Tuning a minibinder against a PepSY domain protein

The target is a PepSY domain-containing protein from Bacillales, or possibly one domain of it.

Target sequence: MTNQQRYDQQNQWNSNWRNPQYRRISMEEAIGIALRRVPGHAVKAELEYDDGLLIYEINIRTREGQKYEVKVDANTGAILRVKRD

Starting minibinder, 93 residues: SNYLFAIEFDPDGNVVGMGLGPNIEDMPLGPNPRESLKEYRDILKEMKELARKNRDKMSPEQRRRMEEVIRRLEEILRKKARELGISEEEVLQ

Structure prediction before any mutation:
Amino acid sequence: MTNQQRYDQQNQWNSNWRNPQYRRISMEEAIGIALRRVPGHAVKAELEYDDGLLIYEINIRTREGQKYEVKVDANTGAILRVKRD
Amino acid sequence: SNYLFAIEFDPDGNVVGMGLGPNIEDMPLGPNPRESLKEYRDILKEMKELARKNRDKMSPEQRRRMEEVIRRLEEILRKKARELGISEEEVLQ
């Protein structure tokens, strides 16, 4: 990676940080949001970049044993995706 | 996986593991590096609090692993602060 490529990547980071990328909710809050949508047991929670957004991915196992993946926007708390595995 | 930070739970909701993403050390900080490091510091504080709250419910091996992850994030923050000429004490306060 060239110095110009690293600098350009940093600038993209800051543009996204100002608008959608700041982490304004905690992992605990994100887990709560996800569990209200998909009741069950949180197995794993990850903070990650997905398509330019800072998000939480919450993996949930329901009482019936079904596995779900819930993506929560780390800035707004909006649920971006609910996927059954 | 392209994550920054991950926590694993047992069926009772207790923390049983933590991990840092494989690329966390190379993540760019952008033109506002002090604010970006504050976010990582806030993550570190959250990890420490979770380790404290769950200490009695973890095995000695789980505690050692979590402590190692916490120390690694502290060192990453110190390293980034040094690279940017920012006080290590300020970053970790």

The site centers on a target strand running from His41 to Tyr49, beside a helix carrying Met27, Glu28 and Ile31. The binder's first strand pairs with the target strand through backbone hydrogen bonds.

The structures and binding effects described here, however plausible, are predictions rather than measurements. Each design mutates the best binder so far, called the reference.

The first design changes phenylalanine 5 to tyrosine and serine 36 to lysine. Phe5, on the pairing strand, rests against target Met27, while Ser36, in the first helix, has no steady contact. Modeling suggests that the binder gains affinity. Tyr5 adds side-chain contact with target Leu47, and Lys36 hydrogen bonds to target Tyr49. Either could account for the gain, and both enter the reference.

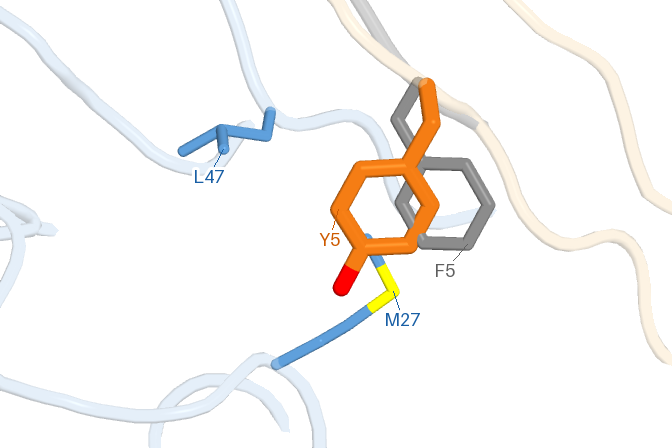
Phenylalanine 5 (gray) to tyrosine (orange), with target Met27 and Leu47 (blue). Here and below, any dashes link polar atoms that lie close in one sampled model; a bond that most other predictions lack is treated as absent in the text.

Next come phenylalanine 9 to lysine and lysine 36 to aspartate. Phe9, on the strand, nestles among target Ile31, Ala42, Val43 and Lys44, and Lys36 bonds to target Tyr49. The mutations severely compromise predicted affinity. The binder docks differently, with Lys9 forming salt bridges to target Glu46 and Glu48, and Asp36 to target Arg61. A charge probably fits poorly in Phe9's largely nonpolar niche.

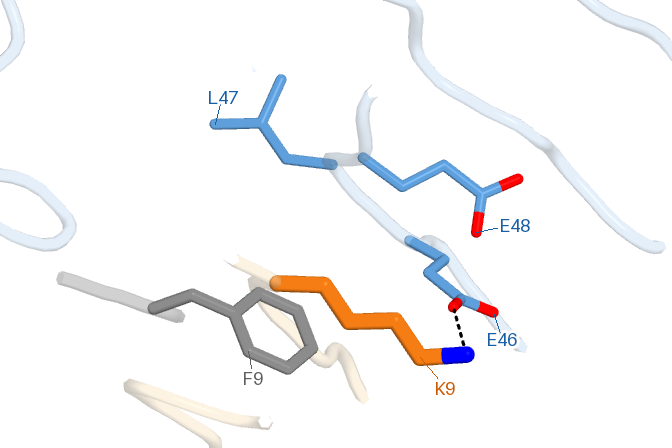
Phenylalanine 9 to lysine near target Glu46, Leu47 and Glu48, with the old binder overlaid on the new pose.

Another design changes the same phenylalanine 9 to glutamate, and methionine 66, which has no steady contact from the second helix, to phenylalanine. Against the reference, this is predicted to be a poorer binder. The pose changes again, placing Phe66 against target Gln12 and Glu9 near target Glu46 and Glu48, whose negative charges likely repel it.

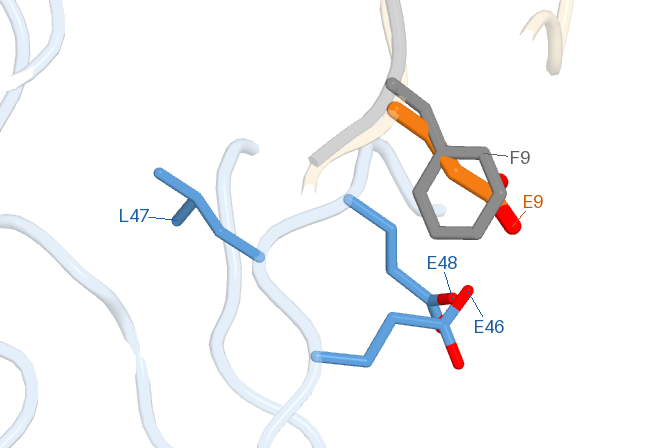
Phenylalanine 9 to glutamate near target Glu46, Leu47 and Glu48, with the old binder overlaid on the new pose.

Asparagine 2 to leucine is paired with isoleucine 7 to tryptophan. Asn2, in the opening loop, bonds to the backbone of target Tyr49, and Ile7, on the strand, touches target Met27. Modeling suggests a loss of affinity. Trp7 spreads across target Met27, Glu28 and Ile31, but binder Phe9 loses its backbone bond to target Val43. The bulky ring may pry the strands apart there.

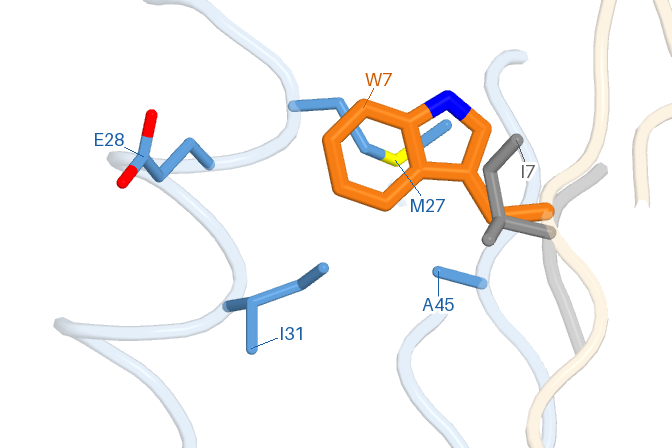
Isoleucine 7 to tryptophan, with target Met27, Glu28, Ile31 and Ala45.

Returning tyrosine 5 to phenylalanine, together with phenylalanine 9 to lysine, alters the residues touching target Met27 and Ile31, respectively. The pair weakens computed affinity. The strand pairing changes register, so Phe5 bonds to target Val43 and Ala45 while Lys9 again finds target Glu46 and Glu48. That acidic patch may draw the lysine away from the niche.

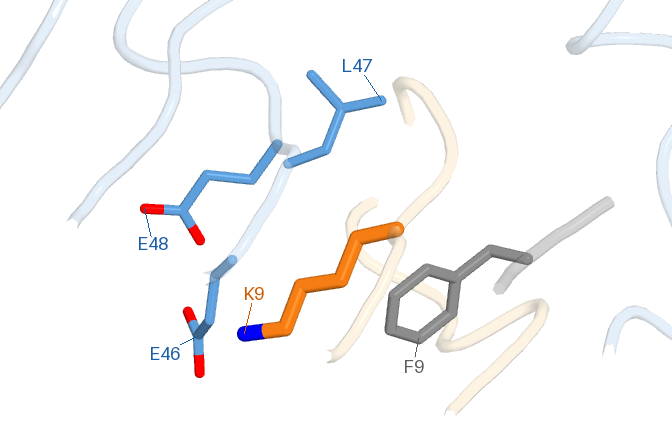
Phenylalanine 9 to lysine beside target Glu46, Leu47 and Glu48, with the old binder overlaid on the new pose.

The next design changes tyrosine 3 to histidine and tyrosine 5 to alanine. Tyr3, just before the strand, lies across target Glu46 and Glu48, and Tyr5 across target Met27 and Leu47. The prediction is a much poorer binder. His3 reaches only target Glu46, and Ala5 keeps only its backbone bonding. Both smaller side chains cover less of the target, which probably explains the cost.

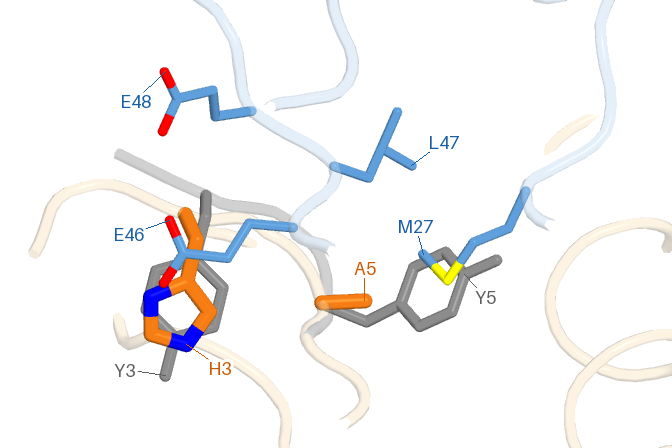
Tyrosine 5 to alanine and tyrosine 3 to histidine, with target Met27, Glu46, Leu47 and Glu48.

Phenylalanine 9 to methionine revisits the niche by target Ile31, alongside aspartate 10 to phenylalanine, at a loop position grazing target His41 and Ala42. Modeling suggests a large loss of affinity. Yet Met9 keeps all of Phe9's partners, and Phe10 still brushes target Ala42. The contacts do not explain this result.

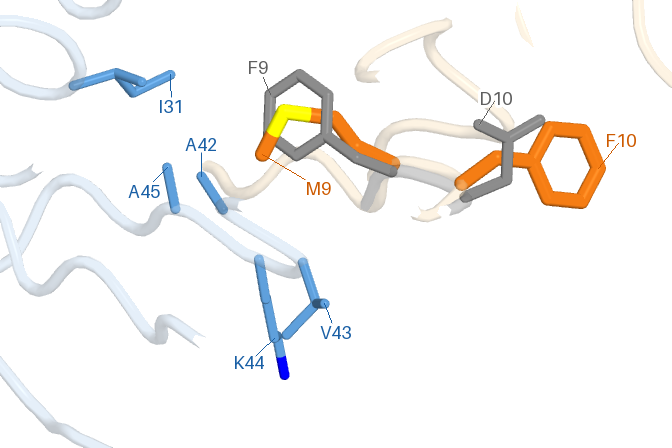
Phenylalanine 9 to methionine and aspartate 10 to phenylalanine, with target Ile31 and Ala42 through Ala45.

In the same niche, phenylalanine 9 to valine comes with isoleucine 43 to lysine, on the first helix against target Arg23. These mutations sharply reduce predicted affinity. No reliable docking arrangement emerges, so explanations are tentative: valine may be too short, or Lys43 may repel the arginine.

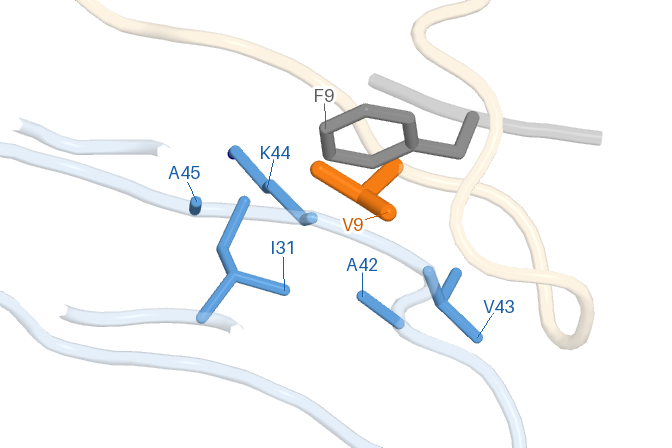
Phenylalanine 9 to valine, overlaid on the earlier pose, with target Ile31 and Ala42 through Ala45.

Two loop mutations follow, proline 28 to isoleucine and leucine 29 to aspartate. Pro28 only skims target Trp13, and Leu29 has no lasting partner. Binding is predicted to be about unchanged, so the reference stays. Neither new residue holds on to the target, suggesting that these positions contribute little.

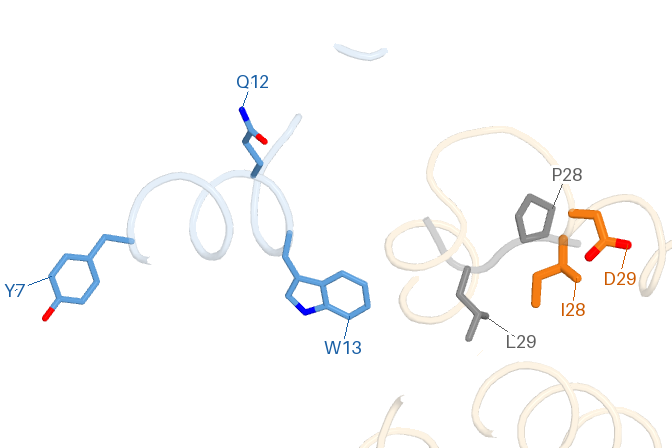
Proline 28 to isoleucine and leucine 29 to aspartate, with target Tyr7, Gln12 and Trp13.

Back on the strand, isoleucine 7 to valine and phenylalanine 9 to leucine trim the side chains facing target Met27 and the Ile31 niche. Modeling suggests that affinity rises. Val7 touches target Met27 and Ala45, while Leu9 sits among target Ile31, Ala42 and Lys44, and both keep their backbone bonds. Binder Asp10 and Glu46 gain hydrogen bonds to target His41 and Met27, respectively. The smaller pair may let the binder seat more snugly, and both join the reference.

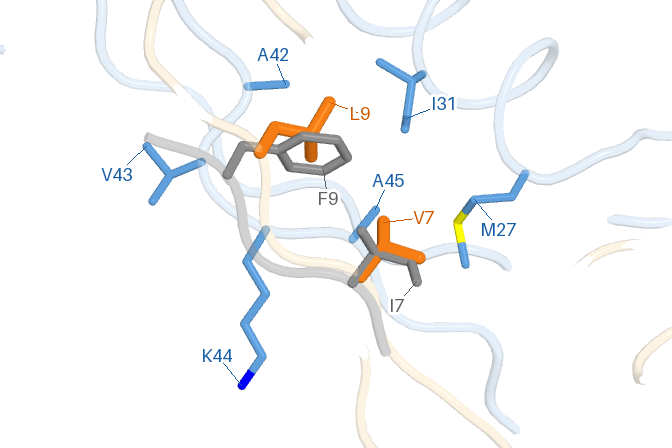
Phenylalanine 9 to leucine and isoleucine 7 to valine, with target Met27, Ile31 and Ala42 through Ala45.

Next are asparagine 2 to phenylalanine and glutamate 46 to methionine. Asn2 now grazes target Glu48 and Tyr49. Binder Glu46, in the first helix, forms a salt bridge with target Arg23, touches target Ser26 and bonds to the backbone of target Met27. The mutations badly compromise computed affinity. Phe2 makes a backbone bond to target Tyr49, but Met46 finds no steady partner. Losing the glutamate's polar bonds is the likely cause.

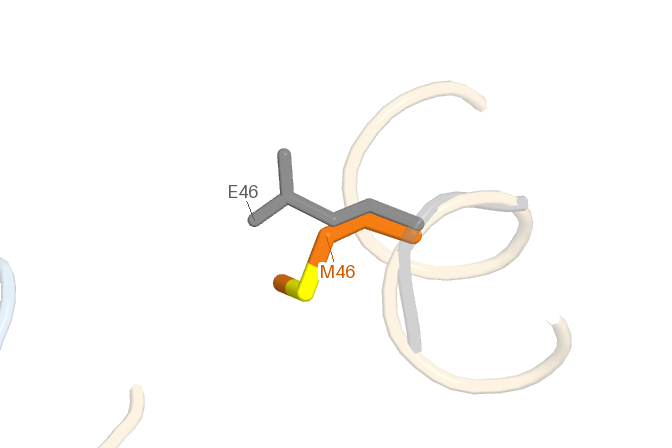
Glutamate 46 to methionine, with the old binder overlaid on the new pose and no target residue close enough to draw.

Tyrosine 3 to asparagine and proline 11 to histidine flank the strand. Tyr3 lies on target Glu46 and Glu48, and Pro11 on target His41. The binder is predicted to roughly match the reference, which stays. Asn3 hydrogen bonds to target Glu46, perhaps compensating for the lost ring, while His11 only brushes target His41.

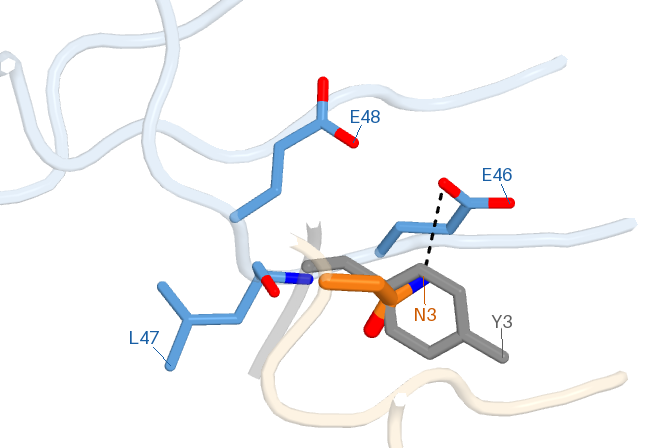
Tyrosine 3 to asparagine, with target Glu46, Leu47 and Glu48.

Lysine 45 to arginine and valine 69 to alanine alter helix positions without steady target contacts. Modeling suggests that the binder retains its affinity, probably because neither replacement engages the target either. Neither is kept.

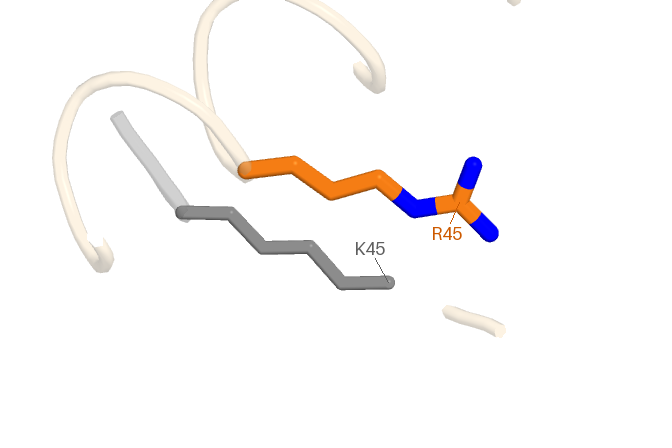
Lysine 45 to arginine, with no target residue close enough to draw.

Tyrosine 3 to arginine, again with proline 11 to histidine, revisits the contacts with the target's acidic patch and His41. These mutations spare predicted affinity and are not carried forward. Arg3 forms a salt bridge with target Glu46 but sits near target Lys44, so attraction and repulsion may cancel.

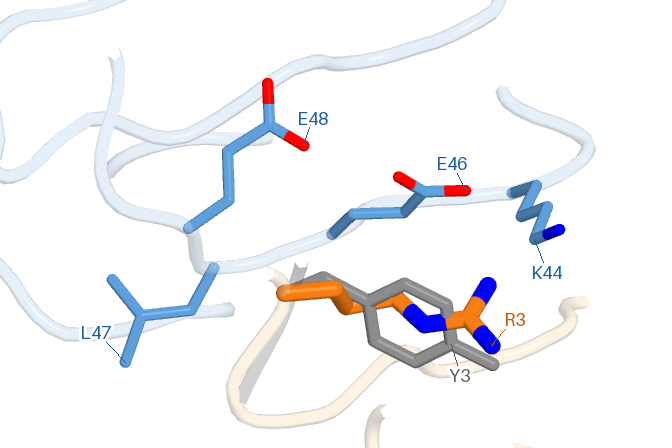
Tyrosine 3 to arginine, with target Lys44, Glu46, Leu47 and Glu48.

Another design changes valine 7 to aspartate and proline 31 to phenylalanine. Val7 touches target Met27 and Ala45, while Pro31, in a loop, has no steady contact. The expected result is a poorer binder. The pose shifts, Asp7 loses the backbone bond to target Ala45, and Phe31 finds no partner. A carboxylate probably suits this nonpolar surface poorly.

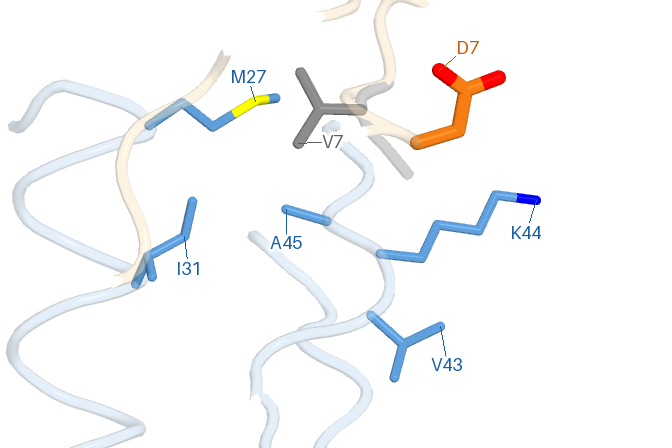
Valine 7 to aspartate, with target Met27, Ile31 and Val43 through Ala45.

Asparagine 2 to leucine joins proline 11 to histidine, replacing residues that graze target Tyr49 and rest on target His41, respectively. Modeling suggests that affinity holds, and the reference stays. Leu2 lies against target Tyr49, and both new residues make backbone hydrogen bonds. These peripheral contacts may be too exposed to add much.

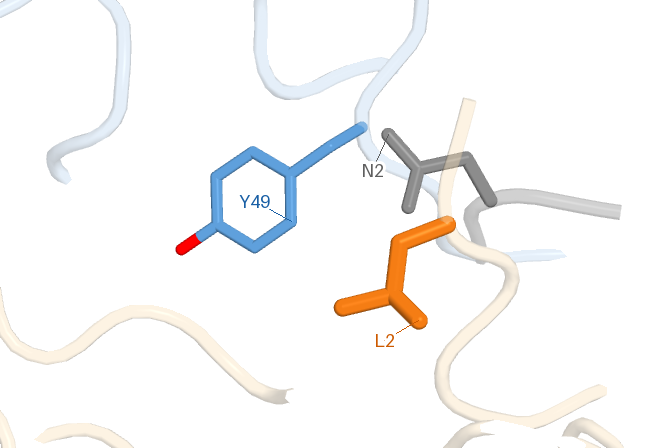
Asparagine 2 to leucine, with target Tyr49.

In the first helix, glutamate 39 to glutamine accompanies glutamate 46 to leucine. Glu39 skims target Gln21 and Leu54, while binder Glu46 engages target Arg23, Ser26 and Met27. The mutations lower predicted affinity. The pose shifts and Gln39 bonds to target Tyr49, but Leu46 has no steady contact. Like methionine, leucine presumably cannot stand in for the carboxylate.

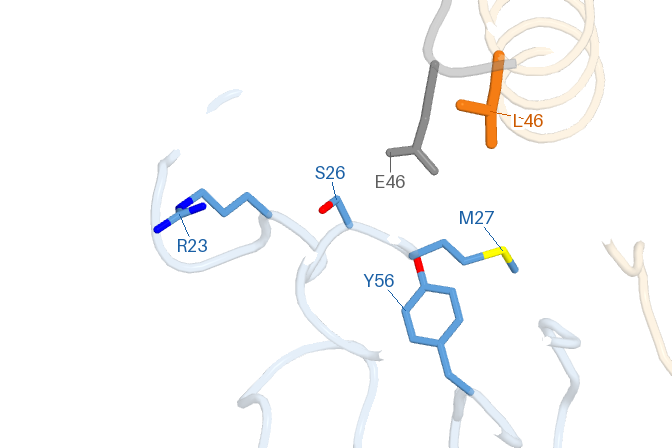
Glutamate 46 to leucine, with target Arg23, Ser26, Met27 and Tyr56.

The best design overall carries phenylalanine 5 to tyrosine, isoleucine 7 to valine, phenylalanine 9 to leucine and serine 36 to lysine. It is predicted to bind far better than the start, with a confidently modeled interface.

Final sequence: SNYLYAVELDPDGNVVGMGLGPNIEDMPLGPNPREKLKEYRDILKEMKELARKNRDKMSPEQRRRMEEVIRRLEEILRKKARELGISEEEVLQ

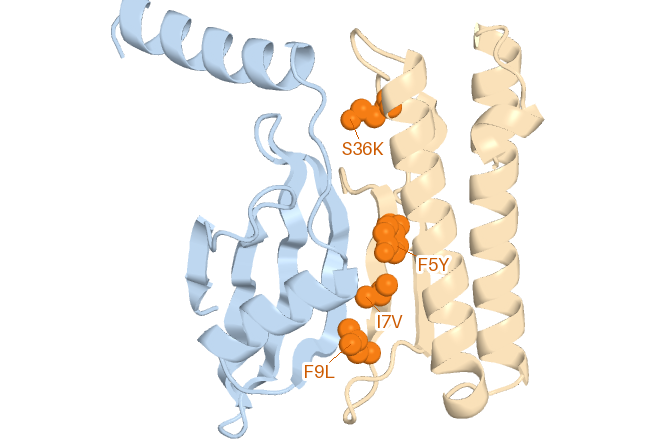
The final complex, with the target pale blue, the binder pale orange and the mutated side chains as orange spheres.

The predictions favor a binder strand that pairs with target Val43, Ala45 and Leu47 and presents largely nonpolar side chains of suitable size: an aromatic at position 5, a compact valine at 7 and leucine at 9. On the binder's first helix, they favor glutamate at 46, facing target Arg23, and possibly lysine at 36, reaching target Tyr49. Binder positions 2, 3 and 11 appear more forgiving.

Because the mutations came in pairs, each single-position preference is an inference. The modeled losses argue against charges at binder positions 7 and 9, tryptophan at 7, alanine at 5 and nonpolar residues at 46. Hydrophobicity alone is no guarantee at position 9, where the designs carrying methionine or valine are both predicted to bind far worse.